# Designing a minibinder against a Stappia acyl dehydratase

The target is an acyl dehydratase from Stappia sp.

Target sequence: MTKPGTDWTPLGETRLDTGFARVSQFARALGQEERNAVPATFAATILSDPALTGPVLALAQARGAAVVHQAQEFRYHRDLKPDMRYEVKLEWLQEPGREDRVAVRGLVRDETGDLLQEFRADIVFFENRGTHDGTGAQG

Starting binder sequence: MRRRGRRNTARVEVDVDPDATPEEREEAAREMFERMKDLLREYDPDAEDDLSESDVEAAMAFFFLVRRR

Predicted structure:
């Protein structure tokens, strides 16, 4: 069995807080009523933490590159429960021969070390000639 | 019917040419946004059907999609 791109580099570790306040903030962004249930895509909010993803941003800056979120993947092993603090390890990978791309993944584990969920974002860099990068989040 | 019946993997992706123009990159980002909304509806069946870009950005917290320059 062969795994492409198997040399993942640590980005950092943190905790994912599924407390009512954090979950409700996320649920309101989805237009949902406040609730304790953890939305299926909630763990990906870890990707917004610049303390963890700063090296990826620095790589884009060093290249003068625009970035595009090209793919998003979730793998679900067990549901996340409300009012928990899960361990999250972030890792990143630049595949050989695909230097215009980076993958970032998060691994979410409970206190016993069991893997509950994985999330992955695939990012593509475009060389930014000047300042006309239009990959911002406007509709 | 949208419910959590697919337990293993959810994936969305867009094609973006390595030579994509800025306009093509923006189109790819908009397409990714729509596919992310479809993913949210599939896995979170109580999600509203008419999600805005700001709603999805908040929900996904994708730090590269919202580089506000």
């Amino acid at each position: 069995m062969t795994k492409p791109g198997t040399d993942w580099t640590p980005l950092g570790e943190t905790r994912l807080d599924t407390g009512f306040a954090r979950v409700s903030q996320f649920a309101r962004a989805l237009g949902q009523e406040e609730r304790n249930a953890v939305p299926a895509t909630f763990a990906a909010t870890i990707l917004s933490d610049p303390a963890l993803t700063g090296p990826v941003l620095a790589l884009a800056q060093a290249r003068g590159a625009a970035v595009v979120h090209q793919a998003q993947e979730f793998r679900y092993h067990r549901d996340l429960k409300p009012d928990m603090r899960y361990e999250v390890k972030l890792e990143w990978l630049q595949e050989p021969g695909r230097e215009d791309r980076v993958a970032v993944r998060g691994l979410v584990r409970d206190e016993t070390g069991d893997l509950l969920q994985e999330f992955r974002a695939d990012i593509v860099f475009f060389e930014n000639r000047g300042t006309h990068d239009g990959t911002g989040a406007q509709g | 019917m949208r419910r959590r019946g697919r337990r293993n993997t959810a994936r969305v992706e867009v094609d973006v040419d390595p030579d994509a123009t800025p306009e093509e990159r923006e189109e790819a980002a908009r397409e990714m946004f729509e596919r992310m909304k479809d993913l949210l509806r599939e896995y979170d069946p109580d999600a509203e059907d008419d999600l805005s870009e700001s709603d999805v950005e908040a929900a996904m917290a994708f730090f590269f999609l919202v580089r506000r320059r």

All structures here are computed, so every binding effect is a prediction, not a measurement.

## P18Y/M32Q/Y43V

In the starting binder, our reference, P18 grazes target F126, helical M32 lies against target H69, A71 and Q72, and Y43 against target A40 and Y76. Does P18Y/M32Q/Y43V make a better predicted binder?

No, a worse one. Y18 and Q32 gain hydrogen bonds, but V43 hardly reaches target Y76, and packing on target V68 and L30 disappears. The lost packing probably outweighs the gains.

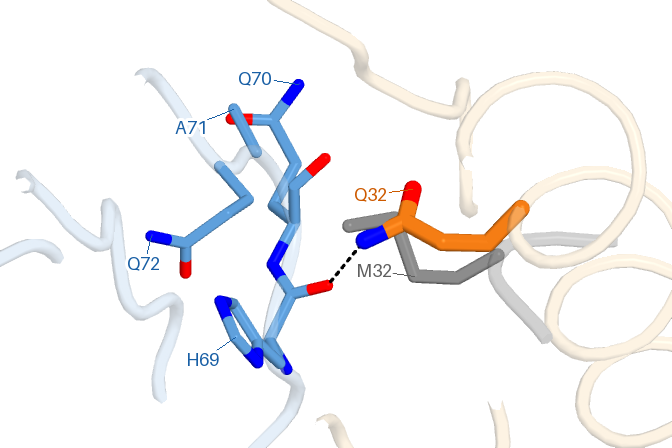
M32Q beside target H69, Q70, A71 and Q72, with the old side chain gray, the new one orange and target residues blue. Dashes in these pictures mark polar contacts in a single prediction; the text goes by what most predictions agree on, which may be fewer bonds.

## A10P/D44G/V66I

Binder strand residue A10 pairs with target F74, loop residue D44 touches target P39 and hydrogen-bonds to A40, and V66 has no steady partner. Is A10P/D44G/V66I a predicted upgrade?

No, a downgrade. P10 keeps a backbone bond and I66 finds target V67 and V68, but G44 loses its predecessor's contacts and the binder shifts. Rigid proline generally suits strands poorly and may contribute.

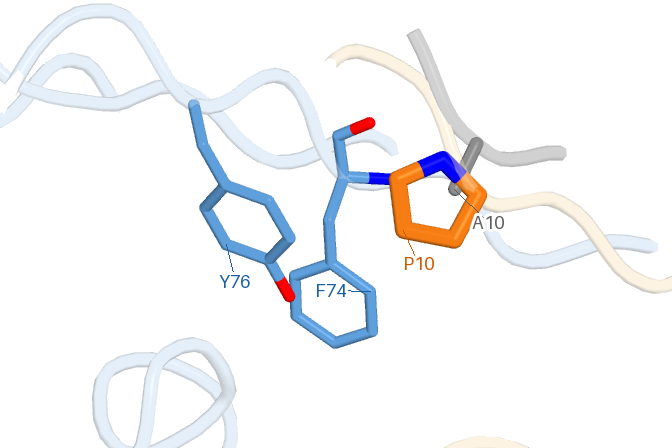
A10P beside target F74 and Y76.

## L39I/E53D/E57A

In the binder's helices, L39 rests on target F74, while E53 and E57 make no lasting contact. For predicted binding, is L39I/E53D/E57A an upgrade or a downgrade?

Neither; a sideways move. I39 keeps target F74 and adds T41, while D53 and A57 remain unengaged. Either hydrophobic isomer seems acceptable at 39.

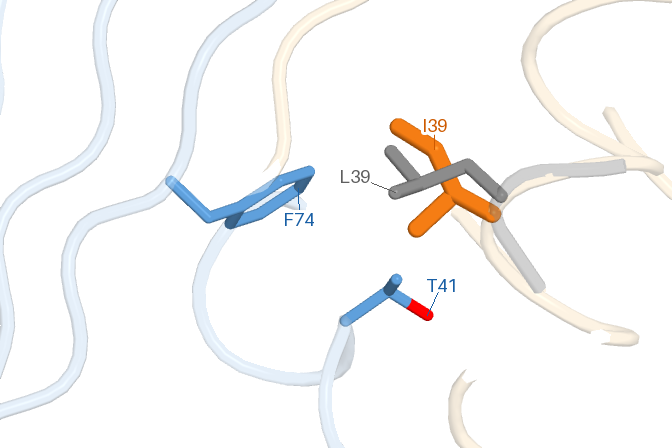
L39I beside target T41 and F74.

## V12A/F62L

Binder V12 pairs with target Q72 through the backbone, and loop residue F62 contacts target H69 and I123. What is the expected affinity change for V12A/F62L?

None to speak of. A12 preserves the pairing, which needs no particular side chain. L62 only brushes target H69, but binder F63 reaches target I123, perhaps compensating.

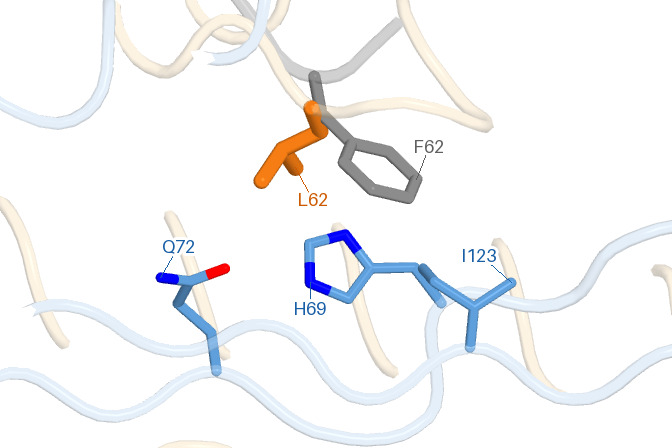
F62L beside target H69, Q72 and I123.

## N8P/F62L/F63P

Binder N8 makes a backbone bond with target Y76, F62 meets target H69 and I123, and F63 meets target L47. Does N8P/F62L/F63P improve predicted binding?

No, it's about the same. The binder shifts, yet P8 keeps the bond, L62 touches target H69, and P63 touches target L47 and S48. This loop apparently has several ways to settle.

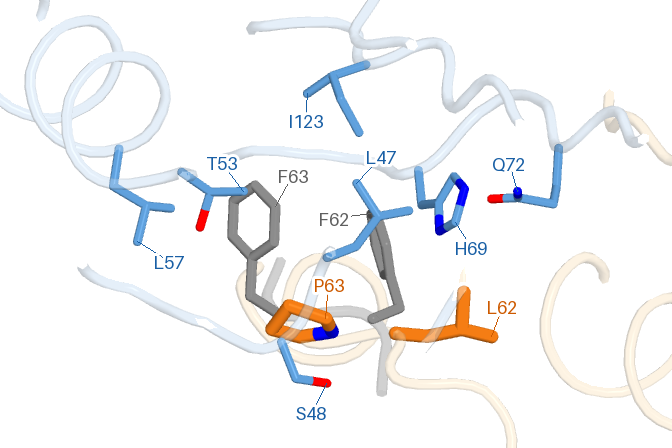
F63P and F62L near target L47, S48, H69 and I123.

## M60Y/A61G/R68P

Binder M60, in the second helix, only skims target F26, T41, A44, T45 and F74. A61 skims target L47 and S48, and R68 has no steady partner. Is M60Y/A61G/R68P a predicted upgrade?

Yes, an upgrade, and this variant becomes the reference. Y60 settles against target T41 and P68 against target A65 and A66, while G61 stays in light contact. Rings may fit these surfaces better than flexible chains, though the substitutions share the credit.

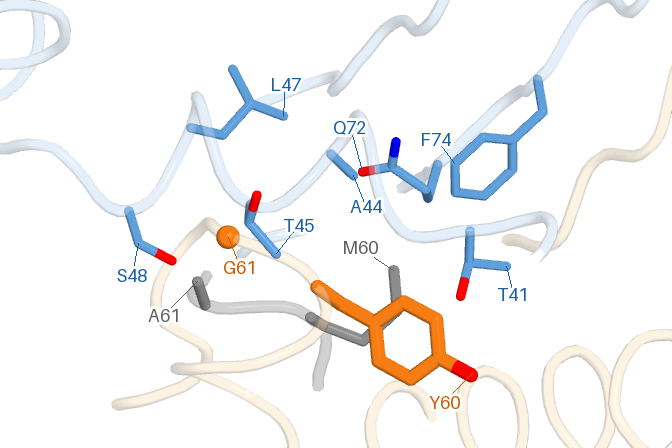
M60Y and A61G near target T41, A44, T45, L47 and S48.

## R11K/E48D

Binder R11 forms salt bridges with target E73 and D122, close to the like-charged R120. Binder E48 touches target G31 and bonds to the L30 backbone. Is R11K/E48D expected to be an upgrade or a downgrade?

Neither. K11 still lies against target E73 without the salt bridges, and D48 keeps the backbone bond. Those bridges appear dispensable, perhaps because nearby repulsion offsets them.

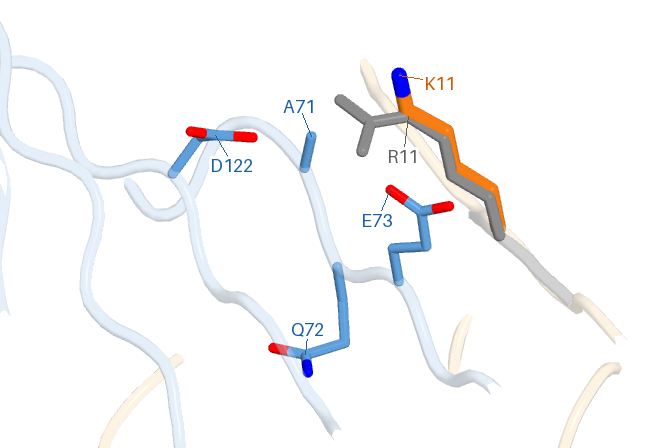
R11K beside target E73 and D122.

## R25K/L51M

Binder R25, in the first helix, lies across target V68 and F126, and loop residue L51 rests on target L30. What is the expected affinity change for R25K/L51M?

A large decrease. M51 keeps its partner, and K25 bonds to the target E127 backbone but leaves V68. Binder Y60 also loses target T41, and binder R6 its salt bridge with target D79. Disturbed packing may be responsible, but even conservative swaps are hard to judge when made together.

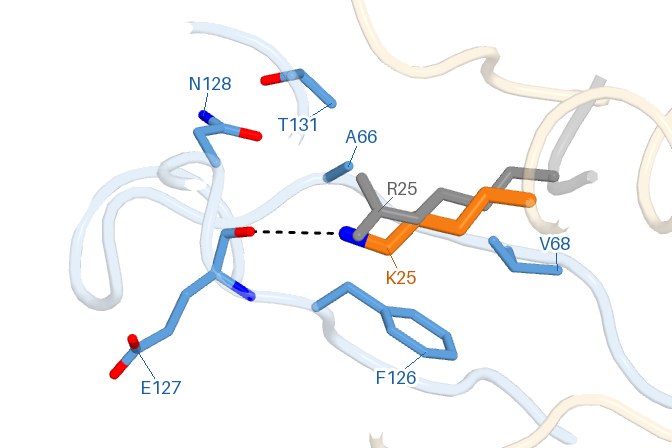
R25K beside target V68, F126 and E127.

## R11T/A59G

Binder R11 bridges to target E73 and D122, while helical A59 nestles against target F26 and L30. Does R11T/A59G make a better predicted binder?

No, a worse one. T11 scarcely reaches target E73, and G59 loses both hydrophobic partners. Since the lysine variant tolerated losing the salt bridges, lost packing or glycine's weakening of the helix is the likelier cause.

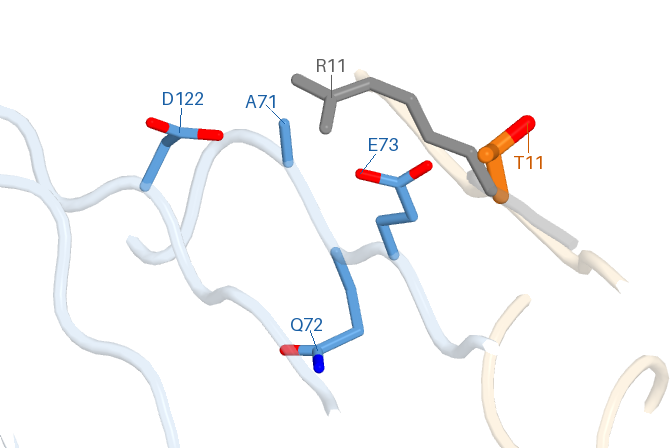
R11T beside target Q72, E73 and D122.

## V16I/R25Q

Binder loop residue V16 touches target F126, and R25 covers target V68 and F126. Is V16I/R25Q a predicted upgrade?

Yes, and it becomes the reference. I16 keeps target F126, and Q25, unlike lysine, keeps both partners. Binder R6 again loses its salt bridge, so that loss alone is unlikely to explain the earlier drop. A larger hydrophobe and a neutral neighbor plausibly suit this nonpolar patch.

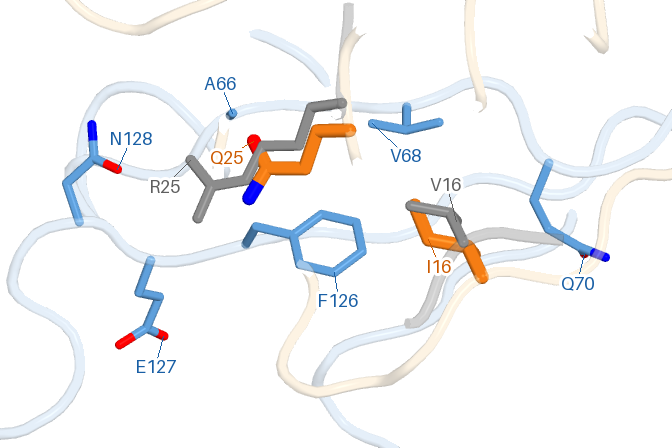
R25Q and V16I beside target V68 and F126.

## M32Q/V66I

Binder M32 spans target H69 through Q72, and V66 now pairs with the target V67 backbone. For predicted binding, is M32Q/V66I an upgrade or a downgrade?

Neither; a sideways move. Q32 touches that stretch only lightly, and I66 keeps the pairing. Methionine's packing seems expendable here, which hints that the first variant suffered from its other substitutions.

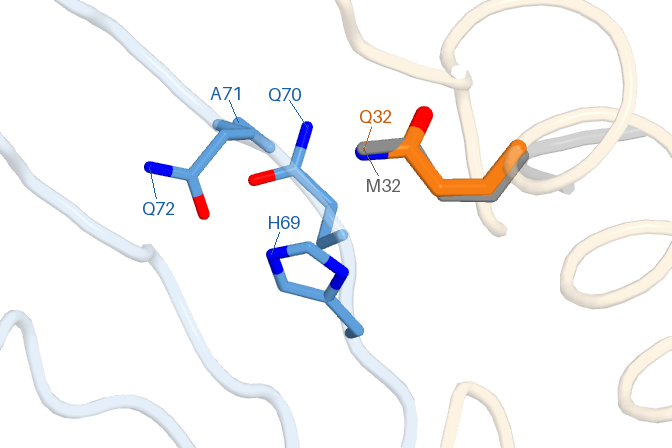
M32Q beside target H69, Q70, A71 and Q72.

## T9V/E48S

Binder strand residue T9 contacts target E73, while E48 touches target G31 and bonds to the L30 backbone. What is the expected affinity change for T9V/E48S?

An increase, giving a new reference. V9 contacts target E73 and R75, and S48 keeps only G31. Binder D44 trades its previous contacts for a hydrogen bond to target Q32. Valine favors strands and can lie along the nonpolar stems of charged side chains, which may help, though its effect is not isolated.

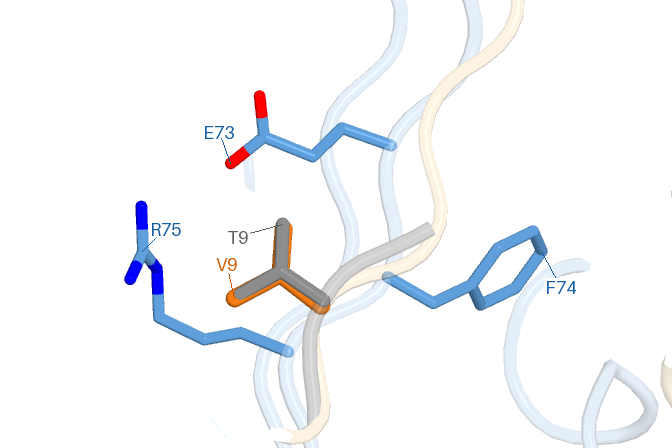
T9V beside target E73, F74 and R75.

## E27R/V66I

Binder E27, in the first helix, has no steady target contact, and V66 pairs with target V67. Does E27R/V66I make a better predicted binder?

No, it's much the same. R27 also stays clear of the target, which probably makes the charge reversal harmless. I66 adds contact with target L57 without evident benefit.

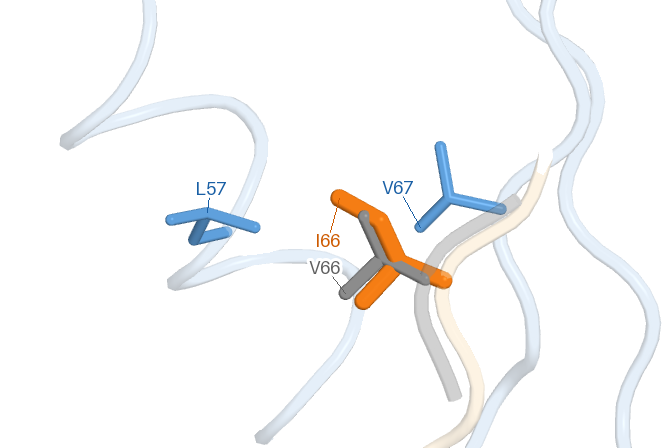
V66I beside target L57 and V67.

## P22E/L40V

In the binder's first helix, P22 has no lasting partner, while L40 reaches target L30 and T41. Is P22E/L40V a predicted upgrade?

No, a downgrade. E22 remains unengaged, V40 keeps only target L30, and packing on target V68 and H69 is lost elsewhere. Valine is shorter and less suited to helices, making it the likelier cause, although removing proline could also matter.

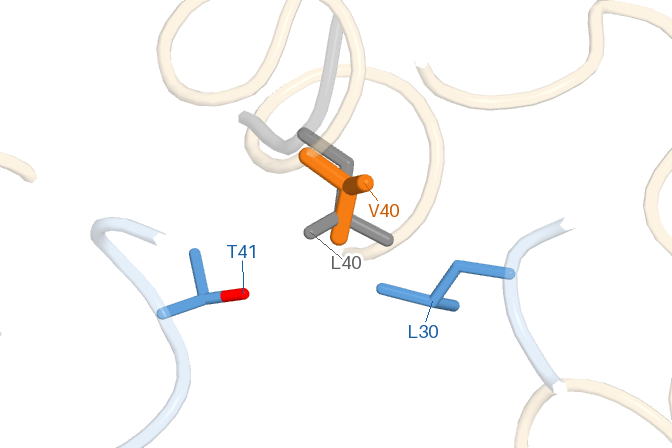
L40V beside target L30 and T41.

## E13L/Y60Q/R67K

Binder E13 rests on target A71, and R67 brushes target A66. Binder Y60 now sits among target F26, T41 and A44, hydrogen-bonding to T41. For predicted binding, is E13L/Y60Q/R67K an upgrade or a downgrade?

A large downgrade. L13 adds target Q70 and K67 changes little, but Q60 loses the hydrogen bond and makes only glancing contacts. With methionine also fitting loosely, this site probably prefers tyrosine's broad ring and hydroxyl.

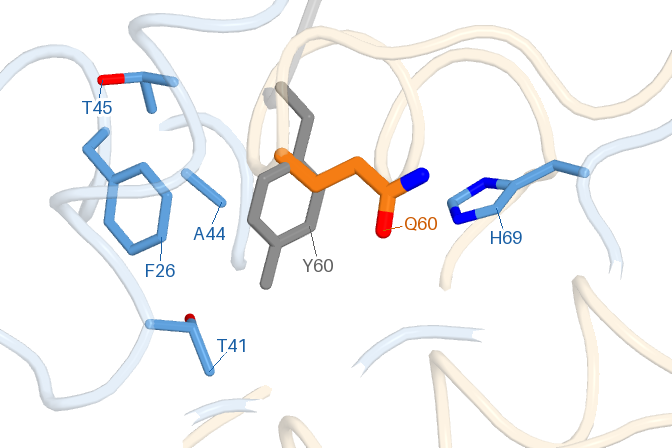
Y60Q beside target F26, T41, A44, T45 and H69.

## N8P/V66I

Binder loop residues N8 and V66 make backbone bonds with target Y76 and V67, respectively. What is the expected affinity change for N8P/V66I?

None to speak of. Both bonds survive, although binder L40 loses target T41. These positions seem to contribute mainly through their backbones.

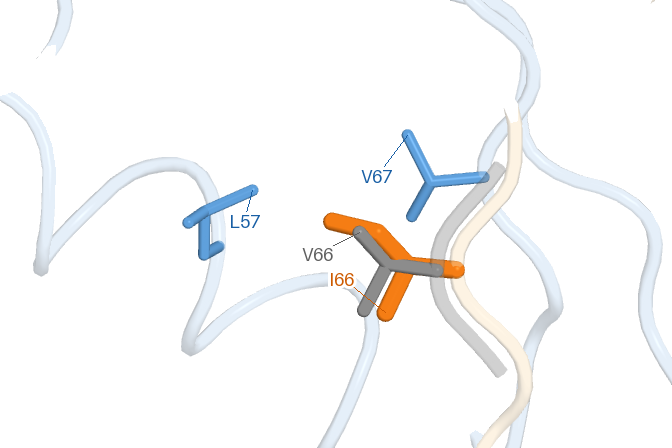
V66I beside target L57 and V67.

## What this target wants

The best design carries T9V/V16I/R25Q/E48S/M60Y/A61G/R68P. It is predicted to bind far better than the start, with a confidently modeled interface.

Final binder sequence: MRRRGRRNVARVEVDIDPDATPEEQEEAAREMFERMKDLLREYDPDASDDLSESDVEAAYGFFFLVRPR

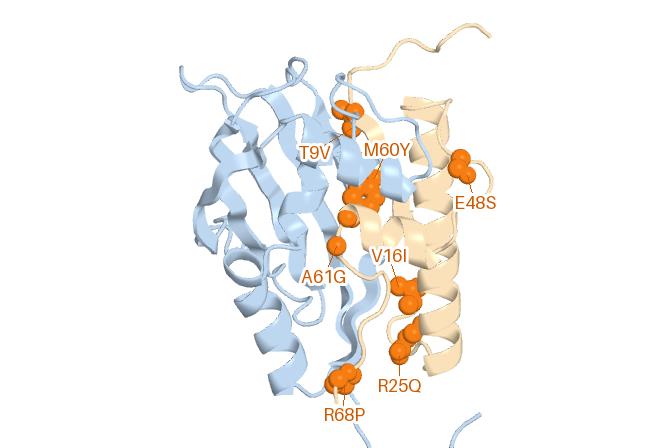
The final complex, with the target pale blue, the binder pale orange and side chains that differ from the start as orange spheres.

The predictions favor backbone pairing of binder positions 8, 10, 12 and 14 with target Y76, F74, Q72 and Q70, and of binder 64 and 66 with target H69 and V67. The preferred side chains, inferred from grouped substitutions, are valine at binder 9, isoleucine at 16 and glutamine at 25 over target V68 and F126, and proline at 68 against target A65 and A66.

Around target F26, L30 and T41, the models favor tyrosine at binder 60, alanine at 59 and leucine at 40. Binder Y43 covers target A40 and Y76, and a small serine suffices at 48.

Variants that shrink binder 40, 43 or 59, remove the ring at 60, put proline at 10 or combine K25 with M51 are predicted to bind worse. Overall, the predictions favor preserving strand pairing and close packing over adding salt bridges or stray hydrogen bonds.